# Mutating a helical minibinder against RlpA

A phenylalanine stood out from a hydrophobic helix of the target, surrounded by side chains from all three helices of the starting binder. The target was the endolytic peptidoglycan transglycosylase RlpA of Candidatus Methylospira mobilis, and the binder was 63 residues long. All structures and outcomes here were computed, and none was tested experimentally.

Target sequence: MLRYKWASKFLFALGLFLSCLGVHGEELSIVERNTVEKRKHKQMGVASFYHERFHGRRTANGERYNKDALTACHAHLPFGTLIRITNLRNFKSTEVRINDHNRLGGGRILDISTRAARELDMMRSGVARVELEVLAWGNAD

Starting binder: MRFSYEDYAILYDAFMDKILEIGRDPRAFERYLENFLEYMRENGYDPERIRAALRRVYDEFRR

Folding the sequences together gives this model.
């Protein structure tokens, strides 16, 4: 945010952005519930990727983190859940399997493998604003 | 498919960060805009309602 020098232009852009996405006032109040079908299958937030030093360490499901595998950490999704991640800055996507759990603060919803970060072209930034979409639920057992 | 206010904030931040990186490159902006609009269409939003307004945002910031 500090890289933006025109605060009044940001307020104008935010207002126009919200307005052009339209019926946000009415439709958002209709679907604000946490059980809305959209929220059940999708989530937006920030993704980061594991530091390389974690390669070979055990994840919460008992596997070893492999930087070259397409895997991710989420706070709540069942292990084995397959998700599609879309980088909202370039709309590149990749598919990963959940094999780790951790509390992720600060708007972060995923820690992803190095391989997944490469597929999303986010290695340089270290983080990306993403959407995740559940493709197949894993077993809670 | 309805976005929450938090979803809109994330989309706004991604859009603004990208158009500032693009700068005065209208062709790069149009490529990004088409991808953004396709994403919005996939989420149930009418891209024609959005297109002109997002172009106005870009025009304001490229000056």
């Amino acid at each position: 945010m500090l890289r933006y020098k025109w605060a009044s232009k940001f307020l104008f852009a935010l207002g126009l952005f919200l307005s052009c996405l339209g019926v946000h006032g009415e439709e958002l109040s209709i679907v604000e519930r946490n059980t809305v079908e959209k929220r059940k299958h999708k989530q937006m937030g920030v993704a980061s990727f594991y530091h390389e030093r974690f390669h070979g360490r055990r994840t919460a499901n008992g596997e070893r983190y492999n930087k070259d595998a397409l895997t991710a950490c989420h706070a709540h999704l069942p292990f084995g859940t397959l998700i599609r991640i879309t980088n909202l800055r370039n709309f590149k996507s990749t598919e990963v399997r959940i094999n780790d759990h951790n509390r992720l603060g600060g708007g972060r919803i995923l820690d992803i493998s190095t391989r997944a970060a490469r597929e999303l072209d986010m290695m340089r930034s270290g983080v990306a604003r993403v959407e995740l979409e559940v493709l197949a639920w894993g077993n809670a057992d | 498919m309805r976005f929450s206010y938090e979803d809109y904030a994330i989309l706004y931040d991604a859009f603004m960060d990208k158009i500032l990186e693009i700068g005065r490159d209208p062709r790069a902006f149009e490529r990004y805009l088409e991808n953004f609009l396709e994403y919005m269409r996939e989420n149930g939003y009418d891209p024609e309602r959005i297109r002109a307004a997002l172009r106005r945002v870009y025009d304001e910031f490229r000056r």

That phenylalanine was target F17, which shared its helix with F10, A13, L14, L18 and L21. The binder also covered target M44, L88 and F91, with R89 and R129 nearby. Each step applied two mutations to the best design so far, initially the starting binder.

## 1. L11E + R56K

Binder L11, in helix 1, packed against target F17, M44 and L88, while R56, in helix 3, lay against target L16. Predicted affinity decreased sharply, and no reliable complex emerged. Burying a carboxylate among hydrophobic side chains was probably costlier than exchanging one positive residue for another.

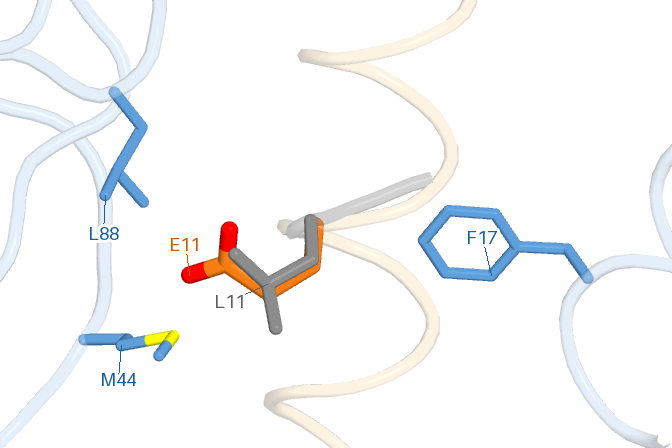
L11E, with the variant laid onto the earlier pose near target F17, M44 and L88; in close-ups the old side chain is gray, the new one orange and the target blue. Dashes in these pictures mark polar contacts in a single prediction; the text follows the consensus of the predictions, so the two can differ.

## 2. F3L + Y12K

Binder F3, in the N-terminal loop, touched target M44. Y12, in helix 1, covered target F10, A13, L14 and F17 and hydrogen-bonded to the F10 backbone. The variant was a poorer predicted binder. L3 made no lasting contact, K12 kept only L14 and F17, and binder L11 lost F17. A charged, flexible lysine likely covered this nonpolar surface less well than a ring.

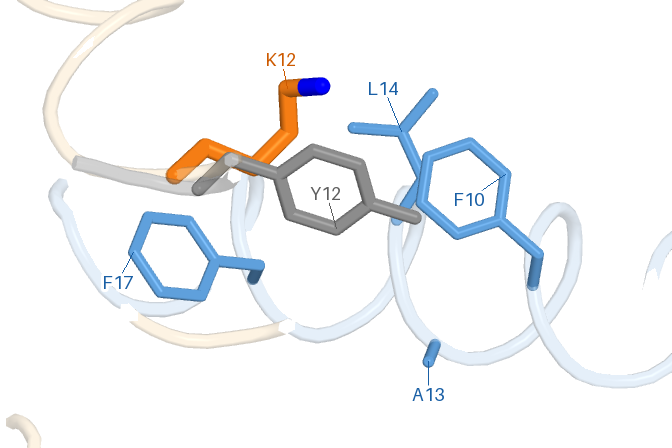
Y12K beside target F10, A13, L14 and F17.

## 3. L11I + M16V

In helix 1, L11 sat among target F17, M44 and L88, and M16 rested on target F10 and A13. Predicted affinity was far lower, with the binder's placement uncertain. Both replacements branch close to the backbone, which may have disturbed the helix or its packing despite preserving hydrophobicity.

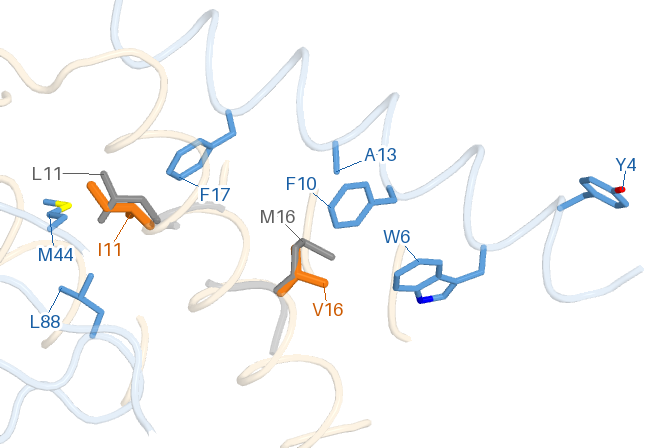
L11I + M16V with target residues including F10, A13, F17, M44 and L88.

## 4. Y5F + Y39D

Binder Y5, in helix 1, had no consistent target contact. Y39, in helix 2, packed against target M44, L88, F91 and E131 and hydrogen-bonded to E131. The pair was predicted to diminish binding greatly, and no trustworthy pose was found. Y39D was the likelier cause, since it removed a well-packed ring and would put a negative charge near E131.

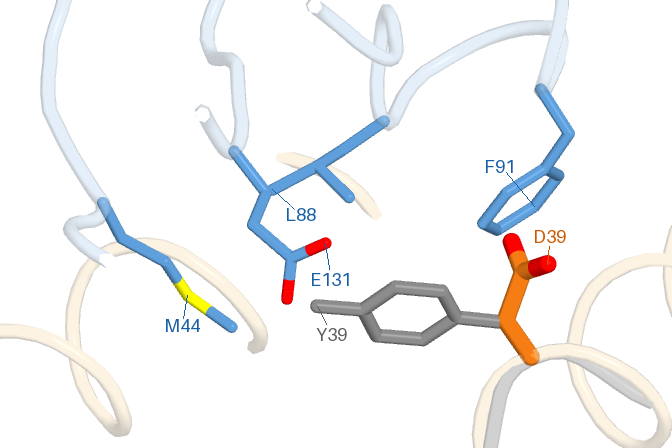
Y39D, with the variant laid onto the earlier pose near target M44, L88, F91 and E131.

## 5. F3V + E21L

Binder F3 leaned on target M44, and E21, in helix 1, formed a salt bridge with target R89. Predicted affinity decreased steeply, leaving no dependable model of the complex. Valine has less reach than phenylalanine and leucine cannot pair with a charge, so either loss could have mattered.

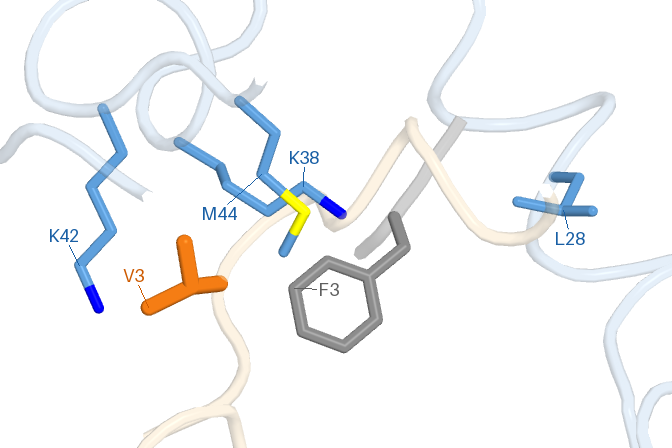
F3V, with the variant laid onto the earlier pose near target K42 and M44.

## 6. D7W + D17Y

Both aspartates belonged to helix 1, where D7 touched target M44 and D17 paired with target R89. This was a much poorer predicted binder, without a well-defined pose. The rings removed negative charge facing an arginine-bearing surface, and their bulk may also have been hard to accommodate.

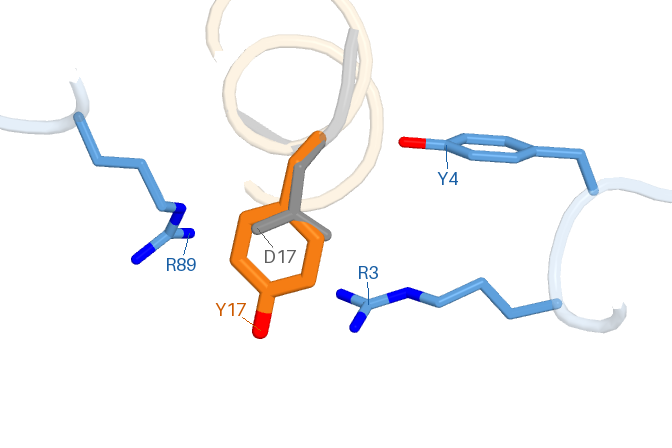
D17Y, with the variant laid onto the earlier pose near target R3, Y4 and R89.

## 7. D7F + F61L

Binder D7 contacted target M44, while F61, late in helix 3, packed against target K9, F10 and A13. Predicted affinity was much lower, and the docking was unreliable. A ring at position 7 had again accompanied a large loss, although the smaller side chain at 61 could equally have been responsible.

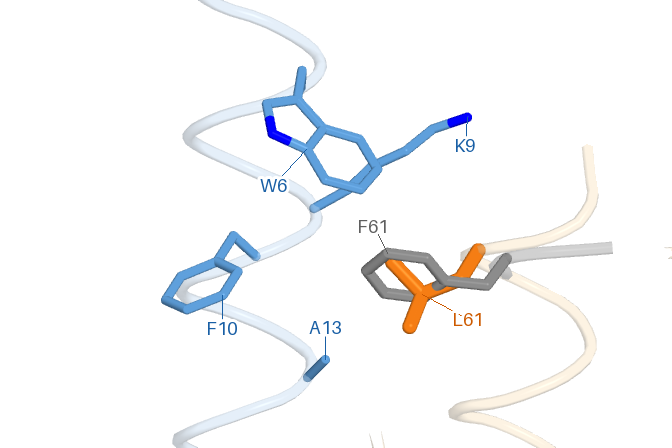
F61L beside target W6, K9, F10 and A13.

## 8. I10V + F36H

I10, in helix 1, lay against target M44 and R129, and F36, in helix 2, touched target F17 and F91. Together the mutations were predicted to diminish binding severely, and no credible arrangement remained. Valine is shorter and histidine more polar than the residues they replaced, so hydrophobic packing plausibly suffered at both positions.

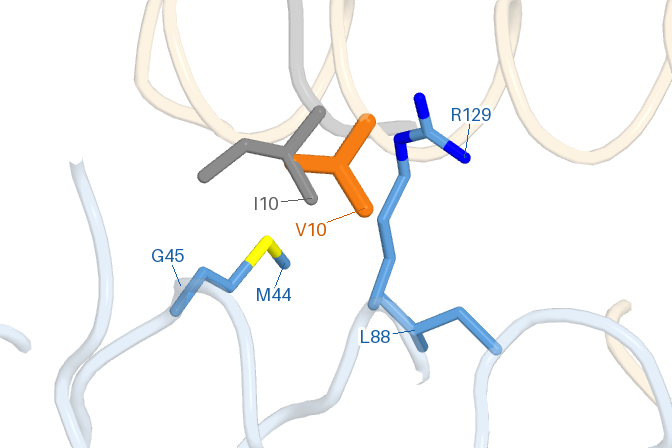
I10V, with the variant laid onto the earlier pose near target M44, L88 and R129.

## 9. D7E + D13M

In helix 1, D7 rested against target M44, and D13 formed a salt bridge with target R129. Predicted affinity increased, making this the best design so far, and both mutations were carried forward.

E7 retained M44 and added packing and a salt bridge with target R39. M13 gave up the bridge to R129 but still packed against it and reached target F10. Binder N43 also gained a hydrogen bond to R39, while E60 lost its hydrogen bond to target K9. Longer side chains may have suited both positions, though their contributions could not be separated.

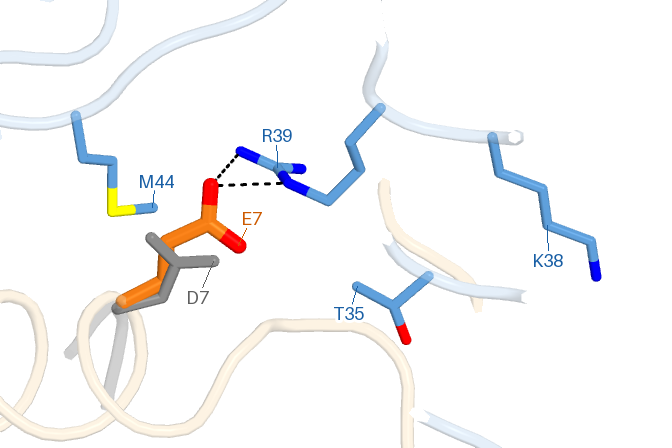
D7E beside target T35, K38, R39 and M44.

## 10. E7D + Y8L

Binder E7 paired with target R39 and packed on R39 and M44, while its neighbor Y8 covered target L18, L21 and V23. Predicted affinity decreased substantially. D7 kept the salt bridge but no longer packed on R39, L8 reached only L18, and binder F15 lost target F17. Because the charge pair survived, reduced packing seemed the better explanation.

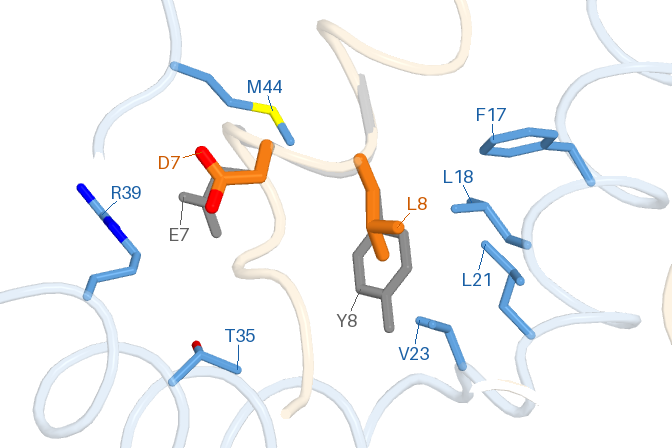
E7D + Y8L with target residues including L18, L21, V23, R39 and M44.

## 11. I10L + Y45F

Binder I10 touched target M44 and R129. Y45, in the loop between helices 2 and 3, packed on target L21 and hydrogen-bonded to its backbone. The variant was a far poorer predicted binder. Both new residues kept their packing partners, but F45 lacked the hydroxyl for the hydrogen bond, and binder K18 came close to the like-charged target R89. These changes may have contributed, but did not clearly explain so large a loss.

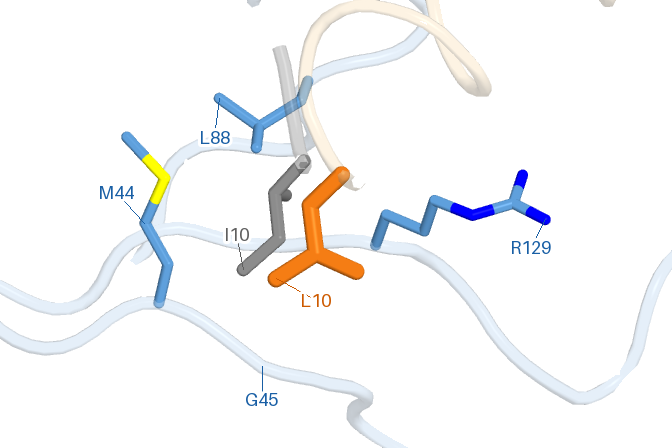
I10L beside target M44, G45, L88 and R129.

## 12. L11F + Y12L

Binder L11 contacted target F17, M44 and L88. Y12 lay across target F10, A13, L14 and F17, now hydrogen-bonding to the backbones of both F10 and L14. Predicted affinity was drastically lower, and the complex could not be modelled with confidence. A ring may have crowded position 11, while leucine offered less surface at 12.

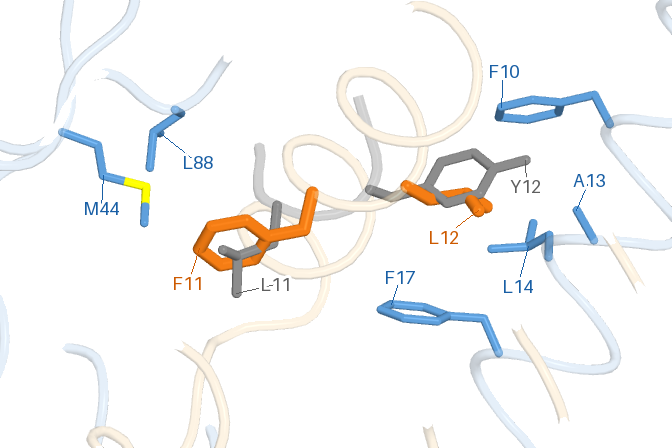
L11F + Y12L among target F10, A13, L14, F17, M44 and L88.

## 13. Y12F + D17E

Binder Y12 packed along the target helix from F10 to F17, with hydrogen bonds to its backbone. D17 by now touched target R89 and formed its salt bridge with R129. The pair was predicted to boost binding, and both mutations were carried forward in the new best design so far.

F12 lost the hydrogen bonds yet kept all the packing partners, suggesting that the ring mattered more than the hydroxyl. E17 formed salt bridges with both R89 and R129, probably thanks to its extra methylene. Neither mutation was tested alone.

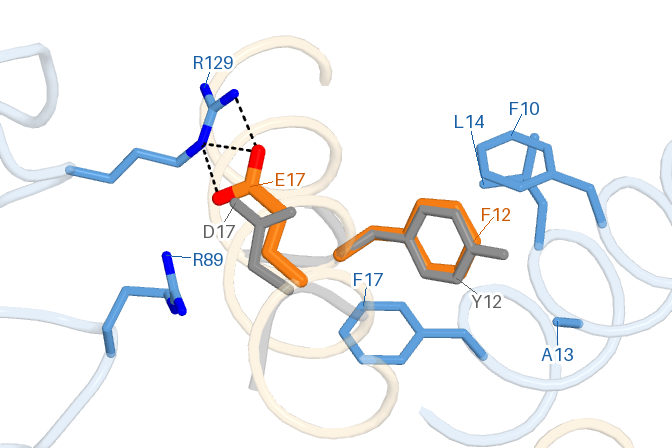
Y12F + D17E with target F10, A13, L14, F17, R89 and R129.

## 14. L11Y + K18Q

In helix 1, L11 nestled among target F17, M44 and L88, and K18 lay against target R89. Predicted affinity decreased heavily, with no convincing pose. Charged, β-branched and aromatic replacements of L11 had all accompanied such losses. This suggested a space fitted to leucine, although each came with another mutation.

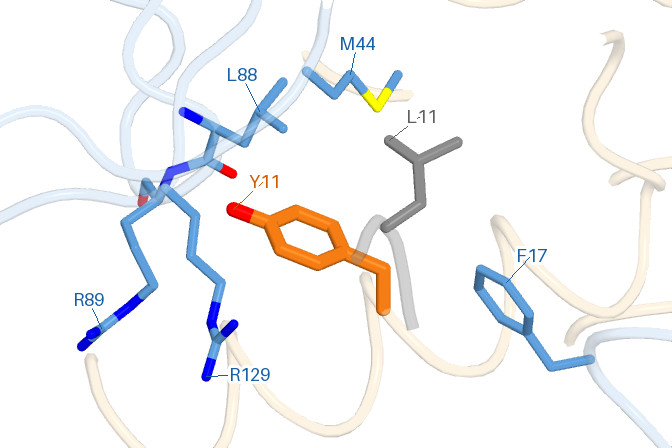
L11Y, with the variant laid onto the earlier pose near target F17, M44 and L88.

## 15. F3E + N35S

Binder F3 now packed on target R39 as well as M44, and N35, in helix 2, touched target F91. These mutations were predicted to diminish binding strongly. Neither new residue held a contact, the binder shifted, and its F15 lost target F17. Glutamate formed no lasting pair with R39, and the missing ring and shorter serine may both have loosened the fit.

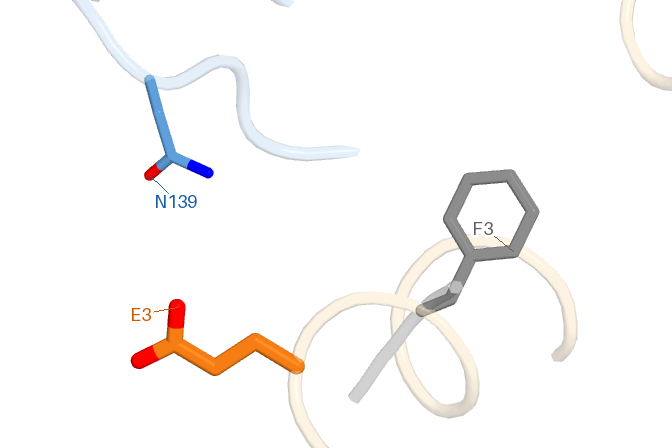
F3E, with the old binder laid onto the new pose and target N139 drawn.

## 16. A14Y + R63Y

A14, in helix 1, sat against target L88, while the C-terminal R63 only grazed target K9. Predicted affinity was far lower. Y14 touched target L88, R89 and R129, but Y63 made no persistent contact, and binder M1 and Y5 lost target V31 and L28, respectively. The large ring at 14 may have levered the N-terminal end away.

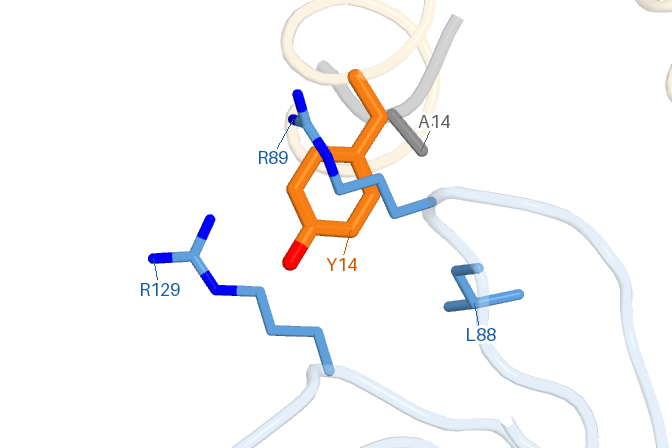
A14Y beside target L88, R89 and R129.

## 17. F36V + Y45I

Binder F36 spanned target F17 and F91, and Y45 held target L21 through packing and a backbone hydrogen bond. The result was a much poorer predicted binder. V36 retained only F91, and I45 hardly reached L21. Binder L11 and F15 also lost F17, though Y8 and M40 gained it. The smaller side chains apparently forced a less favorable repacking around F17.

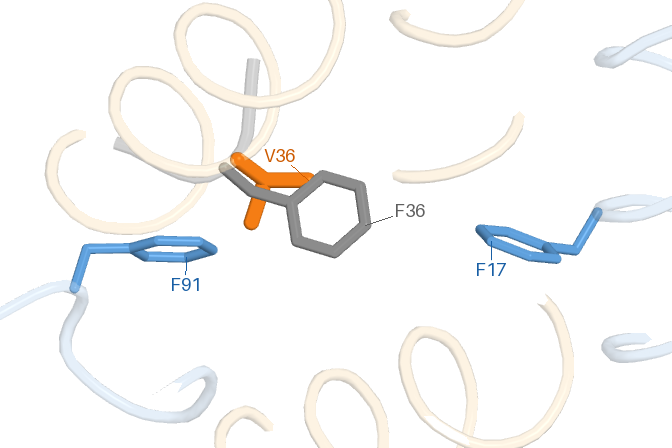
F36V beside target F17 and F91.

## The final design

The best design overall came from step 13 and carried D7E + Y12F + D13M + D17E. Its interface was modelled with confidence, and its predicted affinity was far higher than that of the starting binder.

Final binder: MRFSYEEYAILFMAFMEKILEIGRDPRAFERYLENFLEYMRENGYDPERIRAALRRVYDEFRR

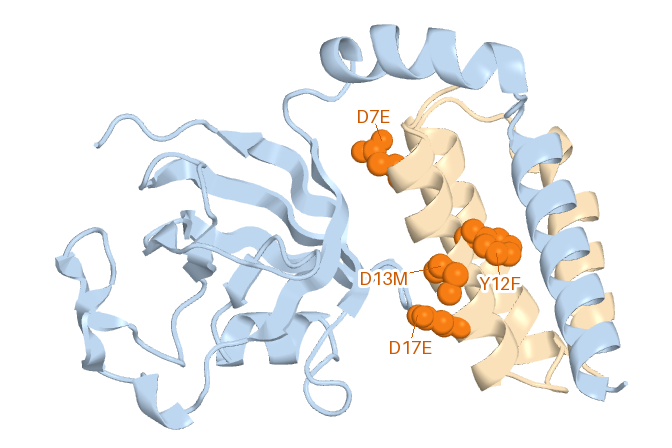
The whole final complex, with the target pale blue, the binder pale orange and side chains that differ from the start as orange spheres.

## What the target wanted

Because mutations came in pairs, preferences at individual positions remained inferences. The predictions favored a hydrophobic center around target F17, built from binder L11, F12, F15 and F36, with leucine at 11 and aromatic rings at 12 and 36. Binder I10 and a small A14 suited the adjoining M44 and L88 surface, and F3 and F61 supplied rings near either end. Tyrosines were favored at 8 for covering target L18, L21 and V23, and at 39 and 45 for hydrogen bonds to target E131 and the L21 backbone.

Around this center, the predictions favored long acidic side chains: binder E7 for target R39, E17 for R89 and R129, and E21 for R89. Methionine was accommodated at 13 despite the loss of a salt bridge. They argued against putting charge in the hydrophobic center, adding rings at 7, 11, 14 or 17, and replacing the interface's aromatic residues with smaller side chains.